The target was an AraC family transcriptional regulator from Desulfosporosinus, possibly a single domain of it.

Target sequence: MQVFRDNHSEYTFLLGKEQFSNELICLGDQLGKILNCIKYELRNHCWFVFDVFGSSYTPMNFLFPQDQAGICLINTTEELIEKVKKVIQFERGVFIAFPINKEVLWKKNLLPQTEALEGLQHPESEIEIRAFDYSYFEVYTPRNALSKVLKSCFKFPE

Starting binder: MKPVRRFRLPGVRIAEPIYFSGFDGPVLIVQPDGVVDELEDLPDASVDRRLSHLLAWLAEEARQ

Folding the sequences together gives this model.
């Protein structure tokens, strides 16, 4: 039964105060917990990072450097885990994973944004995570295996 | 470098520089004894939501 999922064929999760048992949300450590939960399934994946804004222990542009097209590529999930440890809290941020050997094309006038419509912003992405406004993380994935792993790490309402 | 302001947050154990997006250098330095050096003339917390959220985060870090 997939009545509400017929557009995009994807699984959606919101991770907030209940999932982290914390009044403060969008912490770097919380994104680290999400990434650690899924790191085995995404052990051969790279990450594109967009729209990051917040506070950190190292300048944010050193953690998430953009090339001339505005694109930040992080080569592995483990590298991303180490980088988000240096973030205190996100106001905005989009994190999108692809298999490491996949050629990914971005349109420079349509780069991912935190406040974009719900759903995957790139049709070939394996997972998209957004840090939303000190309030929650949004997670979108087309992969059933990732959905199951997320449900094993975090408690979601029915 | 001399701070713009200096104040105390008792219980804070973070001895780190803190950066906001868009700034090249640190905006705050938290000393080991909980003294906070504000290095930038930051706007009111009601104008810059990062500052109000950072202060809440520091207060939570001061609790165990």
């Amino acid at each position: 039964m997939q009545v509400f999922r017929d557009n995009h064929s994807e699984y959606t999760f919101l991770l907030g105060k209940e999932q982290f048992s914390n009044e403060l949300i969008c912490l770097g450590d919380q994104l680290g917990k999400i990434l650690n939960c899924i790191k085995y399934e995404l052990r051969n994946h790279c990450w594109f990072v967009f729209d990051v804004f917040g506070s950190s222990y190292t300048p944010m542009n050193f953690l998430f450097p953009q090339d001339q097209a505005g694109i930040c590529l992080i080569n592995t999930t483990e590298e991303l885990i180490e980088k988000v440890k240096k973030v205190i809290q996100f106001e905005r941020g989009v994190f999108i994973a692809f298999p490491i050997n996949k050629e990914v094309l971005w349109k420079k006038n349509l780069l991912p944004q935190t406040e974009a419509l719900e759903g995957l912003q790139h049709p070939e992405s394996e997972i998209e995570i957004r840090a939303f406004d000190y309030s929650y993380f949004e997670v979108y994935t087309p992969r059933n295996a990732l959905s199951k792993v997320l449900k094993s790490c975090f408690k979601f309402p029915e | 470098m001399k701070p713009v302001r200096r104040f105390r947050l008792p219980g804070v154990r973070i001895a780190e520089p803190i950066y906001f997006s868009g700034f090249d250098g640190p905006v705050l330095i938290v000393q080991p004894d909980g003294v906070v050096d504000e290095l930038e003339d930051l706007p009111d917390a009601s104008v810059d939501r990062r500052l109000s959220h950072l202060l809440a985060w520091l207060a939570e870090e001061a609790r165990q």

Every structure and binding outcome described here came from computational prediction, and none was measured.

## Phe20 to Leu

For the first design, Phe20 to Leu, the model predicted essentially unaltered binding. Both side chains lay against target Ser55 from the binder's second strand, so the smaller leucine apparently sufficed. Binder Arg50 traded target Phe53 and Gly54 for a salt bridge with Glu91, and binder Arg49 left target Tyr134. The starting binder remained the parent sequence.

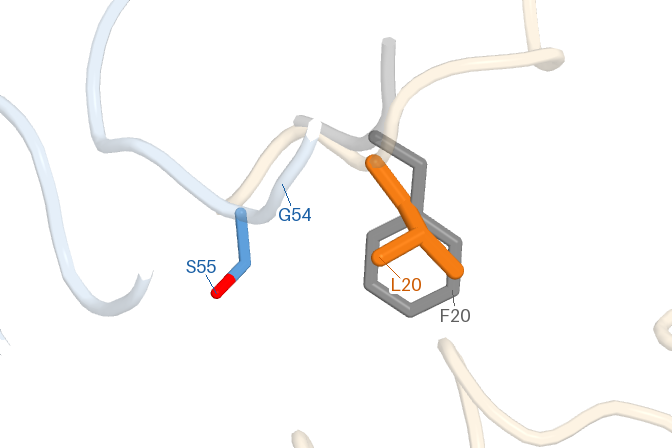
Phe20 to Leu near target Gly54 and Ser55, with the old side chain gray, the new one orange and target residues blue. The close-ups each come from a single predicted structure, whose polar contacts are dashed; the description keeps to bonds found in a majority of the models.

## Glu38 to Gln and Arg50 to Met

As a result of Glu38 to Gln and Arg50 to Met, predicted affinity increased. Position 38 had no lasting contact either way. On the binder's helix, Met50 met target Phe53 and Gly54, as arginine had. An uncharged, flexible side chain may have suited that nonpolar patch better, though neither change was tried alone. Both entered the parent sequence.

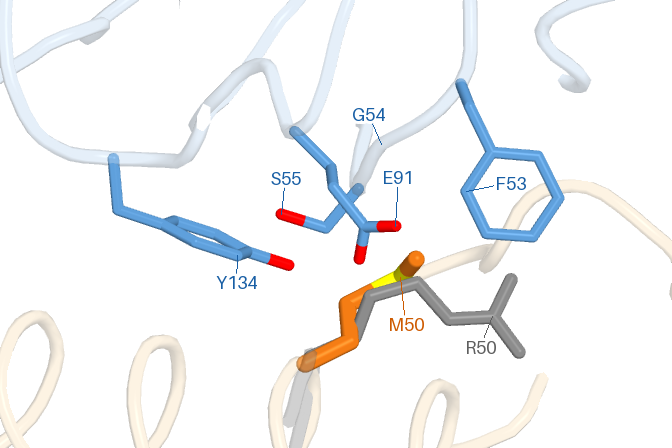
Arg50 to Met with target Phe53, Gly54, Ser55, Glu91 and Tyr134.

## Val35 to Thr

A binder carrying Val35 to Thr was expected to come out level with the parent sequence. Neither residue, on the fourth strand, engaged the target consistently, and threonine has much the same shape as valine. We can leave this change behind.

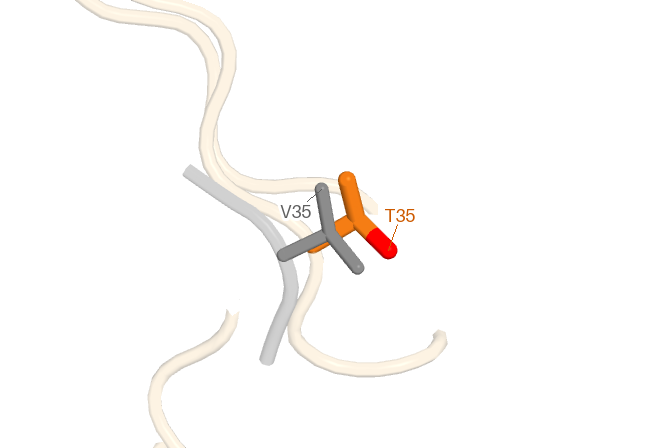
Val35 to Thr, with no target residue close enough to draw.

## Ile18 to Val

With Ile18 to Val, the modelled binder held the target far less firmly. Valine still reached target Ile88 from the second strand, but the binder shifted. Its Arg49 lost a salt bridge to target Asp133, and its Met50 gave up target Phe53 and Gly54 to binder Phe20. Isoleucine's extra carbon may have helped seat the binder, and Ile18 stayed.

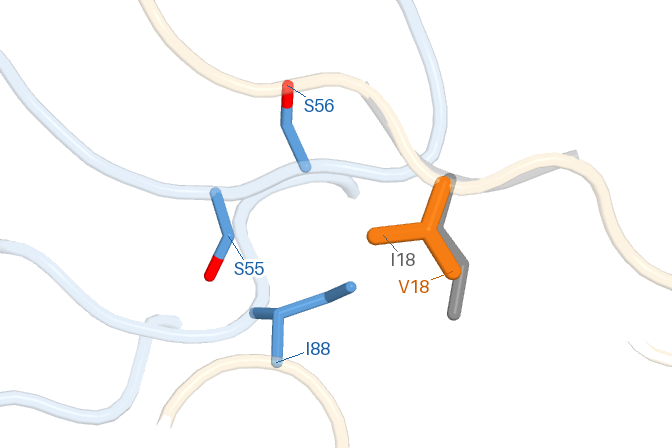
Ile18 to Val beside target Ser55, Ser56 and Ile88.

## Ile18 to Val and His53 to Phe

Grafting Ile18 to Val and His53 to Phe onto the parent sequence loosened its predicted grip. Val18 again touched target Ile88, while the new ring on the helix kept histidine's contact with target Tyr134 and added Gln89. Notice that the setback was smaller than with Val18 alone, so phenylalanine may have partly compensated. Neither change was kept.

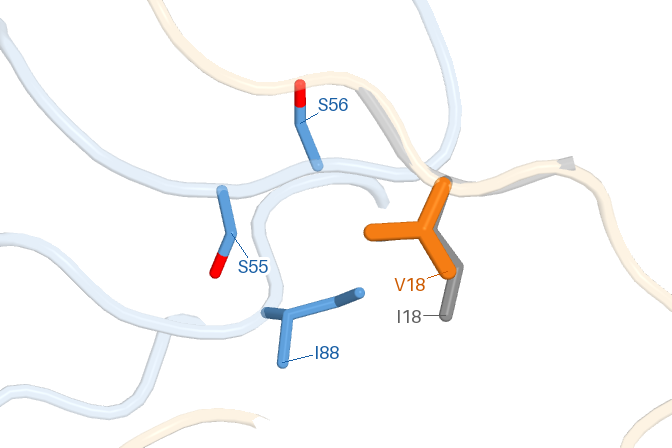
Ile18 to Val, from the paired design, with target Ser55, Ser56 and Ile88.

## Leu42 to Phe and His53 to Leu

For Leu42 to Phe with His53 to Leu, the model reported impaired binding. Loop position 42 made no regular contact before or after. Leu53 still met target Tyr134, but farther along the helix, binder Glu60 lost target Leu24. The helix may have sat less well, through either change, and both were dropped.

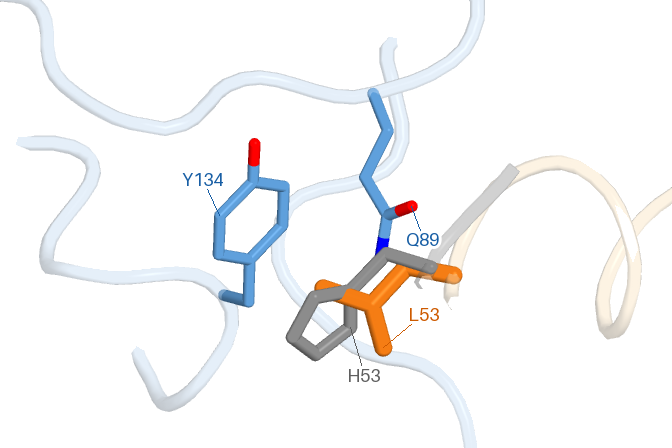
His53 to Leu near target Gln89 and Tyr134.

## Ile14 to Tyr and His53 to Trp

After Ile14 to Tyr and His53 to Trp, computed affinity decreased. Loop residue 14 lost its faint contact with target Tyr57. Trp53 lay against target Leu24, Tyr57 and Ile88 instead of Tyr134. The binder's Arg49 salt bridge broke, and its Phe20 replaced Met50 against target Phe53 and Gly54. The bulky ring may have displaced the helix, although Tyr14 could have contributed. The parent sequence stood.

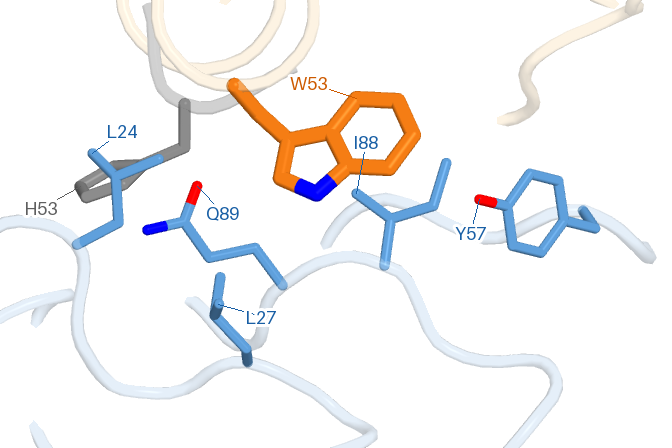
His53 to Trp, with the old binder laid onto the new pose, among target Leu24, Leu27, Tyr57, Ile88 and Gln89.

## Ser21 to Leu

Ser21 to Leu was predicted to finish ahead of the parent sequence. Serine, on the second strand, had touched target Phe53 and hydrogen-bonded to Gly54. Leucine kept the backbone-to-backbone bond with Gly54 and reached target Pro59 and Met60. Binder Phe23 also gained target Phe50 and Val52, and binder Ile18 gained target Tyr57, while a few other contacts lapsed. The added nonpolar burial probably outweighed serine's lost side-chain bond. Leu21 was carried forward.

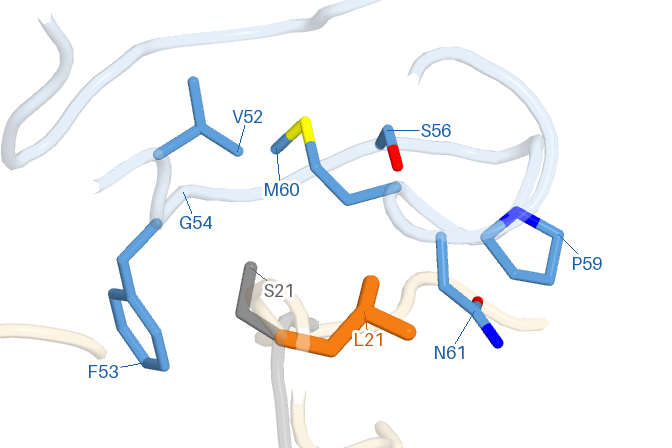
Ser21 to Leu with target Phe53, Gly54, Pro59 and Met60.

## Pro17 to Thr and Phe20 to Tyr

With Pro17 to Thr and Phe20 to Tyr, the binder was predicted to hold on much more weakly. Pro17 had grazed target Tyr57 from a loop, and Phe20 had rested on target Phe53 and Ser55. The model could not place the variant reliably, so lost loop rigidity and an ill-fitting hydroxyl were only guesses. Both changes were discarded.

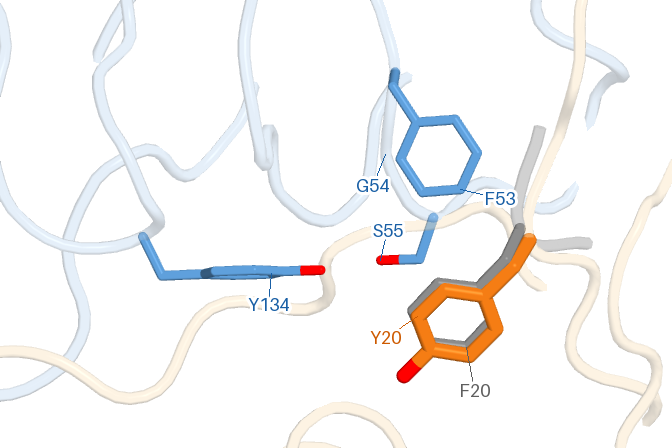
Phe20 to Tyr, laid onto the earlier design's pose, near target Phe53, Gly54, Ser55 and Tyr134.

## His53 to Met and Glu60 to Met

Adding His53 to Met and Glu60 to Met left the predicted grip about unchanged. These helix positions kept their target partners, Tyr134 and Leu24 respectively, and binder Arg49 gained a hydrogen bond to the backbone of target Asp133. Flexible methionines seemed able to fill both places without adding much, so the parent sequence was retained.

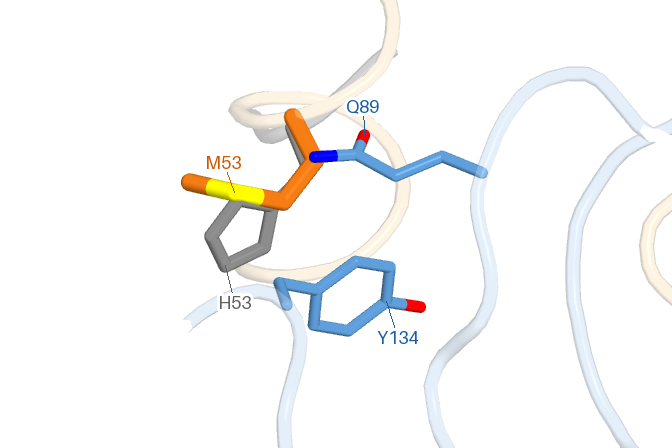
His53 to Met beside target Gln89 and Tyr134.

## Phe20 to Leu on the current parent sequence

For Phe20 to Leu, the model now predicted severely impaired binding. It found no trustworthy pose, and Phe20 stayed. Remember that this same change had been neutral at the start, when the ring touched only target Ser55. Here it also met target Phe53, which suggests that the intervening changes had made the binder depend on it.

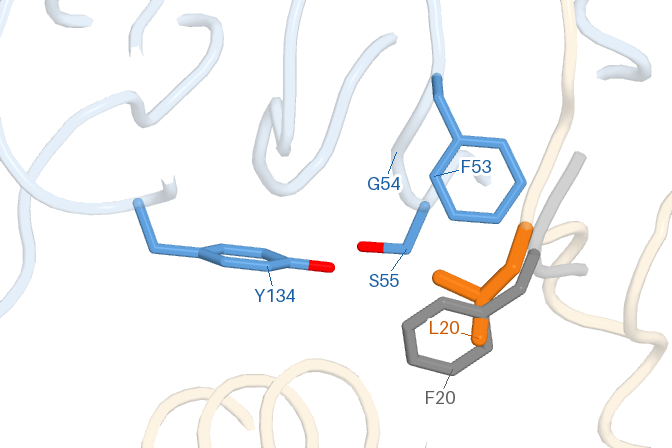
Phe20 to Leu with target Phe53, Gly54, Ser55 and Tyr134.

## Val4 to Ile and Leu21 to Ile

As a result of Val4 to Ile and Leu21 to Ile, predicted affinity rose. Position 4, on the first strand, remained without a stable target contact. Ile21 kept target Pro59, but its backbone hydrogen bond went to target Met60 rather than Gly54. Isoleucine branches near the backbone and favors strands, which may have helped, though Ile4 could share the credit. Both joined the parent sequence.

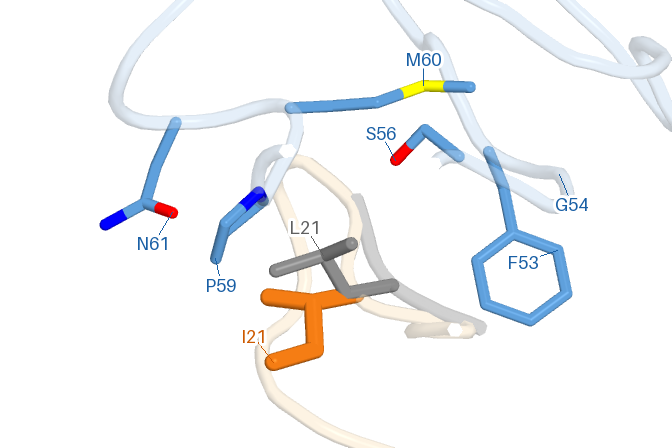
Leu21 to Ile near target Gly54, Pro59 and Met60.

## Phe20 to Met and Phe23 to Ser

The design with Phe20 to Met and Phe23 to Ser was expected to fall far behind the parent sequence. Met20 preserved the contacts with target Phe53, Gly54 and Ser55. But look at loop residue Phe23: it had nestled among target Val49, Phe50, Val52, Phe64, Gln66 and Cys72, with a backbone hydrogen bond to Val52. Serine merely brushed Val52, Asn61 and Gln66. Emptying that largely hydrophobic pocket was the likelier cause, and neither change survived.

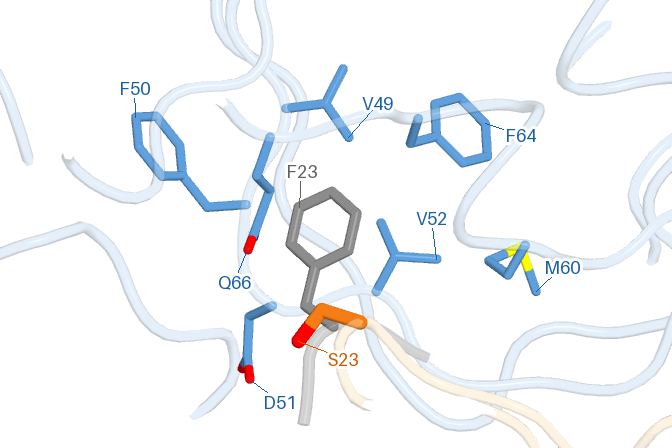
Phe23 to Ser among target Val49, Phe50, Val52, Phe64 and Gln66.

## Asp24 to Met and His53 to Ile

With Asp24 to Met and His53 to Ile, the modelled hold was much weaker. Loop residue Asp24 had formed a salt bridge with target Arg92, despite the like charge of target Asp51 nearby. Methionine found no lasting partner. Ile53 still touched target Tyr134, while binder Tyr19 lost target Pro59. The missing salt bridge may have mattered, as might isoleucine's poorer fit to a helix. The pair was set aside.

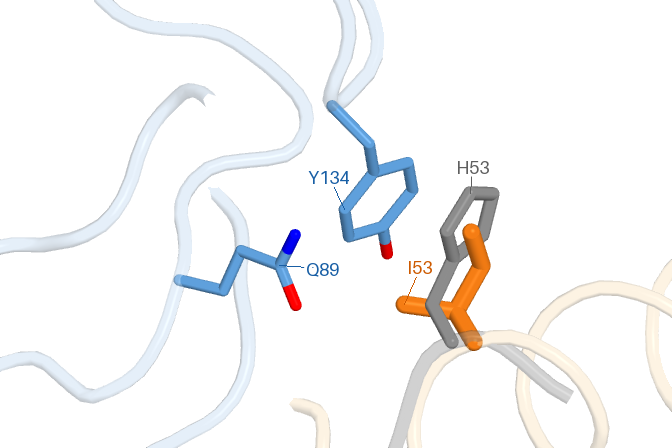
His53 to Ile beside target Gln89 and Tyr134.

## Tyr19 to Arg and Arg49 to His

Putting Tyr19 to Arg and Arg49 to His into the parent sequence sharply loosened its predicted grip. Tyr19 had paired its backbone with target Ser56 and lain along Tyr57, Thr58 and Pro59, while Arg49 had bridged to target Asp133. No dependable pose emerged. Losing either the aromatic surface or the long, charged side chain could have been responsible, and both original residues stayed.

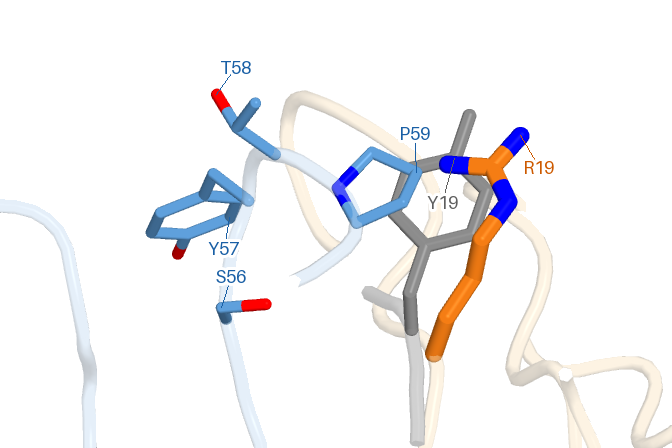
Tyr19 to Arg, laid onto the earlier design's pose, with target Ser56, Tyr57, Thr58 and Pro59.

## Glu16 to Asp and Ile21 to Leu

For Glu16 to Asp with Ile21 to Leu, the model predicted greatly impaired binding. The shorter Asp16 still reached target Tyr57 from its loop. Leu21 lost the backbone bond to target Met60, barely meeting that residue, Phe53, Gly54 or Tyr134, and both it and binder Tyr19 left target Pro59. Since leucine had served well earlier, it could not simply be blamed, and Asp16 may have contributed. Neither change was adopted.

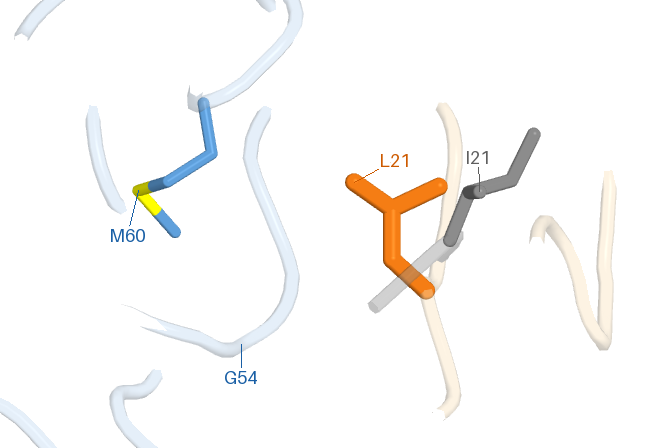
Ile21 to Leu, with the old binder laid onto the new pose, near target Gly54 and Met60.

## The final design

The best design carried Val4 to Ile, Ser21 to Ile, Glu38 to Gln and Arg50 to Met. It was predicted to bind far better than the starting binder, with a confidently modelled interface.

Final binder: MKPIRRFRLPGVRIAEPIYFIGFDGPVLIVQPDGVVDQLEDLPDASVDRMLSHLLAWLAEEARQ

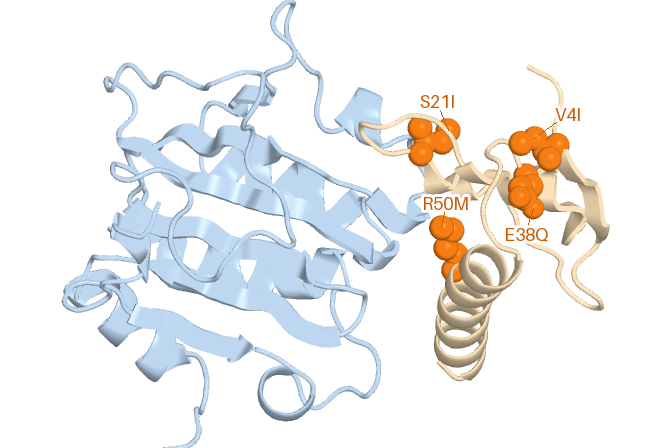
The final complex, with the target pale blue, the binder pale orange and side chains that differ from the start as orange spheres.

So what did this target want? The predictions favored a binder strand held by backbone hydrogen bonds and lined with substantial nonpolar or aromatic side chains: Ile18 against target Ile88, Tyr19 along target Tyr57 to Pro59, Phe20 over target Phe53 to Ser55, and Ile21 against target Pro59. Just beyond it, they favored Phe23 in the pocket around target Phe50 and Phe64.

On the binder's helix, the favored design placed uncharged Met50 against target Phe53, His53 against target Tyr134, and Trp57, which was never varied, against target Leu24, Tyr57 and Ile88. Binder Asp24 and Arg49 supplied salt bridges to target Arg92 and Asp133.

The predictions argued most directly against shrinking binder Ile18, or Phe20 once its ring had met target Phe53. Paired changes also cautioned against emptying the Phe23 pocket, replacing Tyr19 or removing either salt bridge, and no design that replaced His53 came out ahead.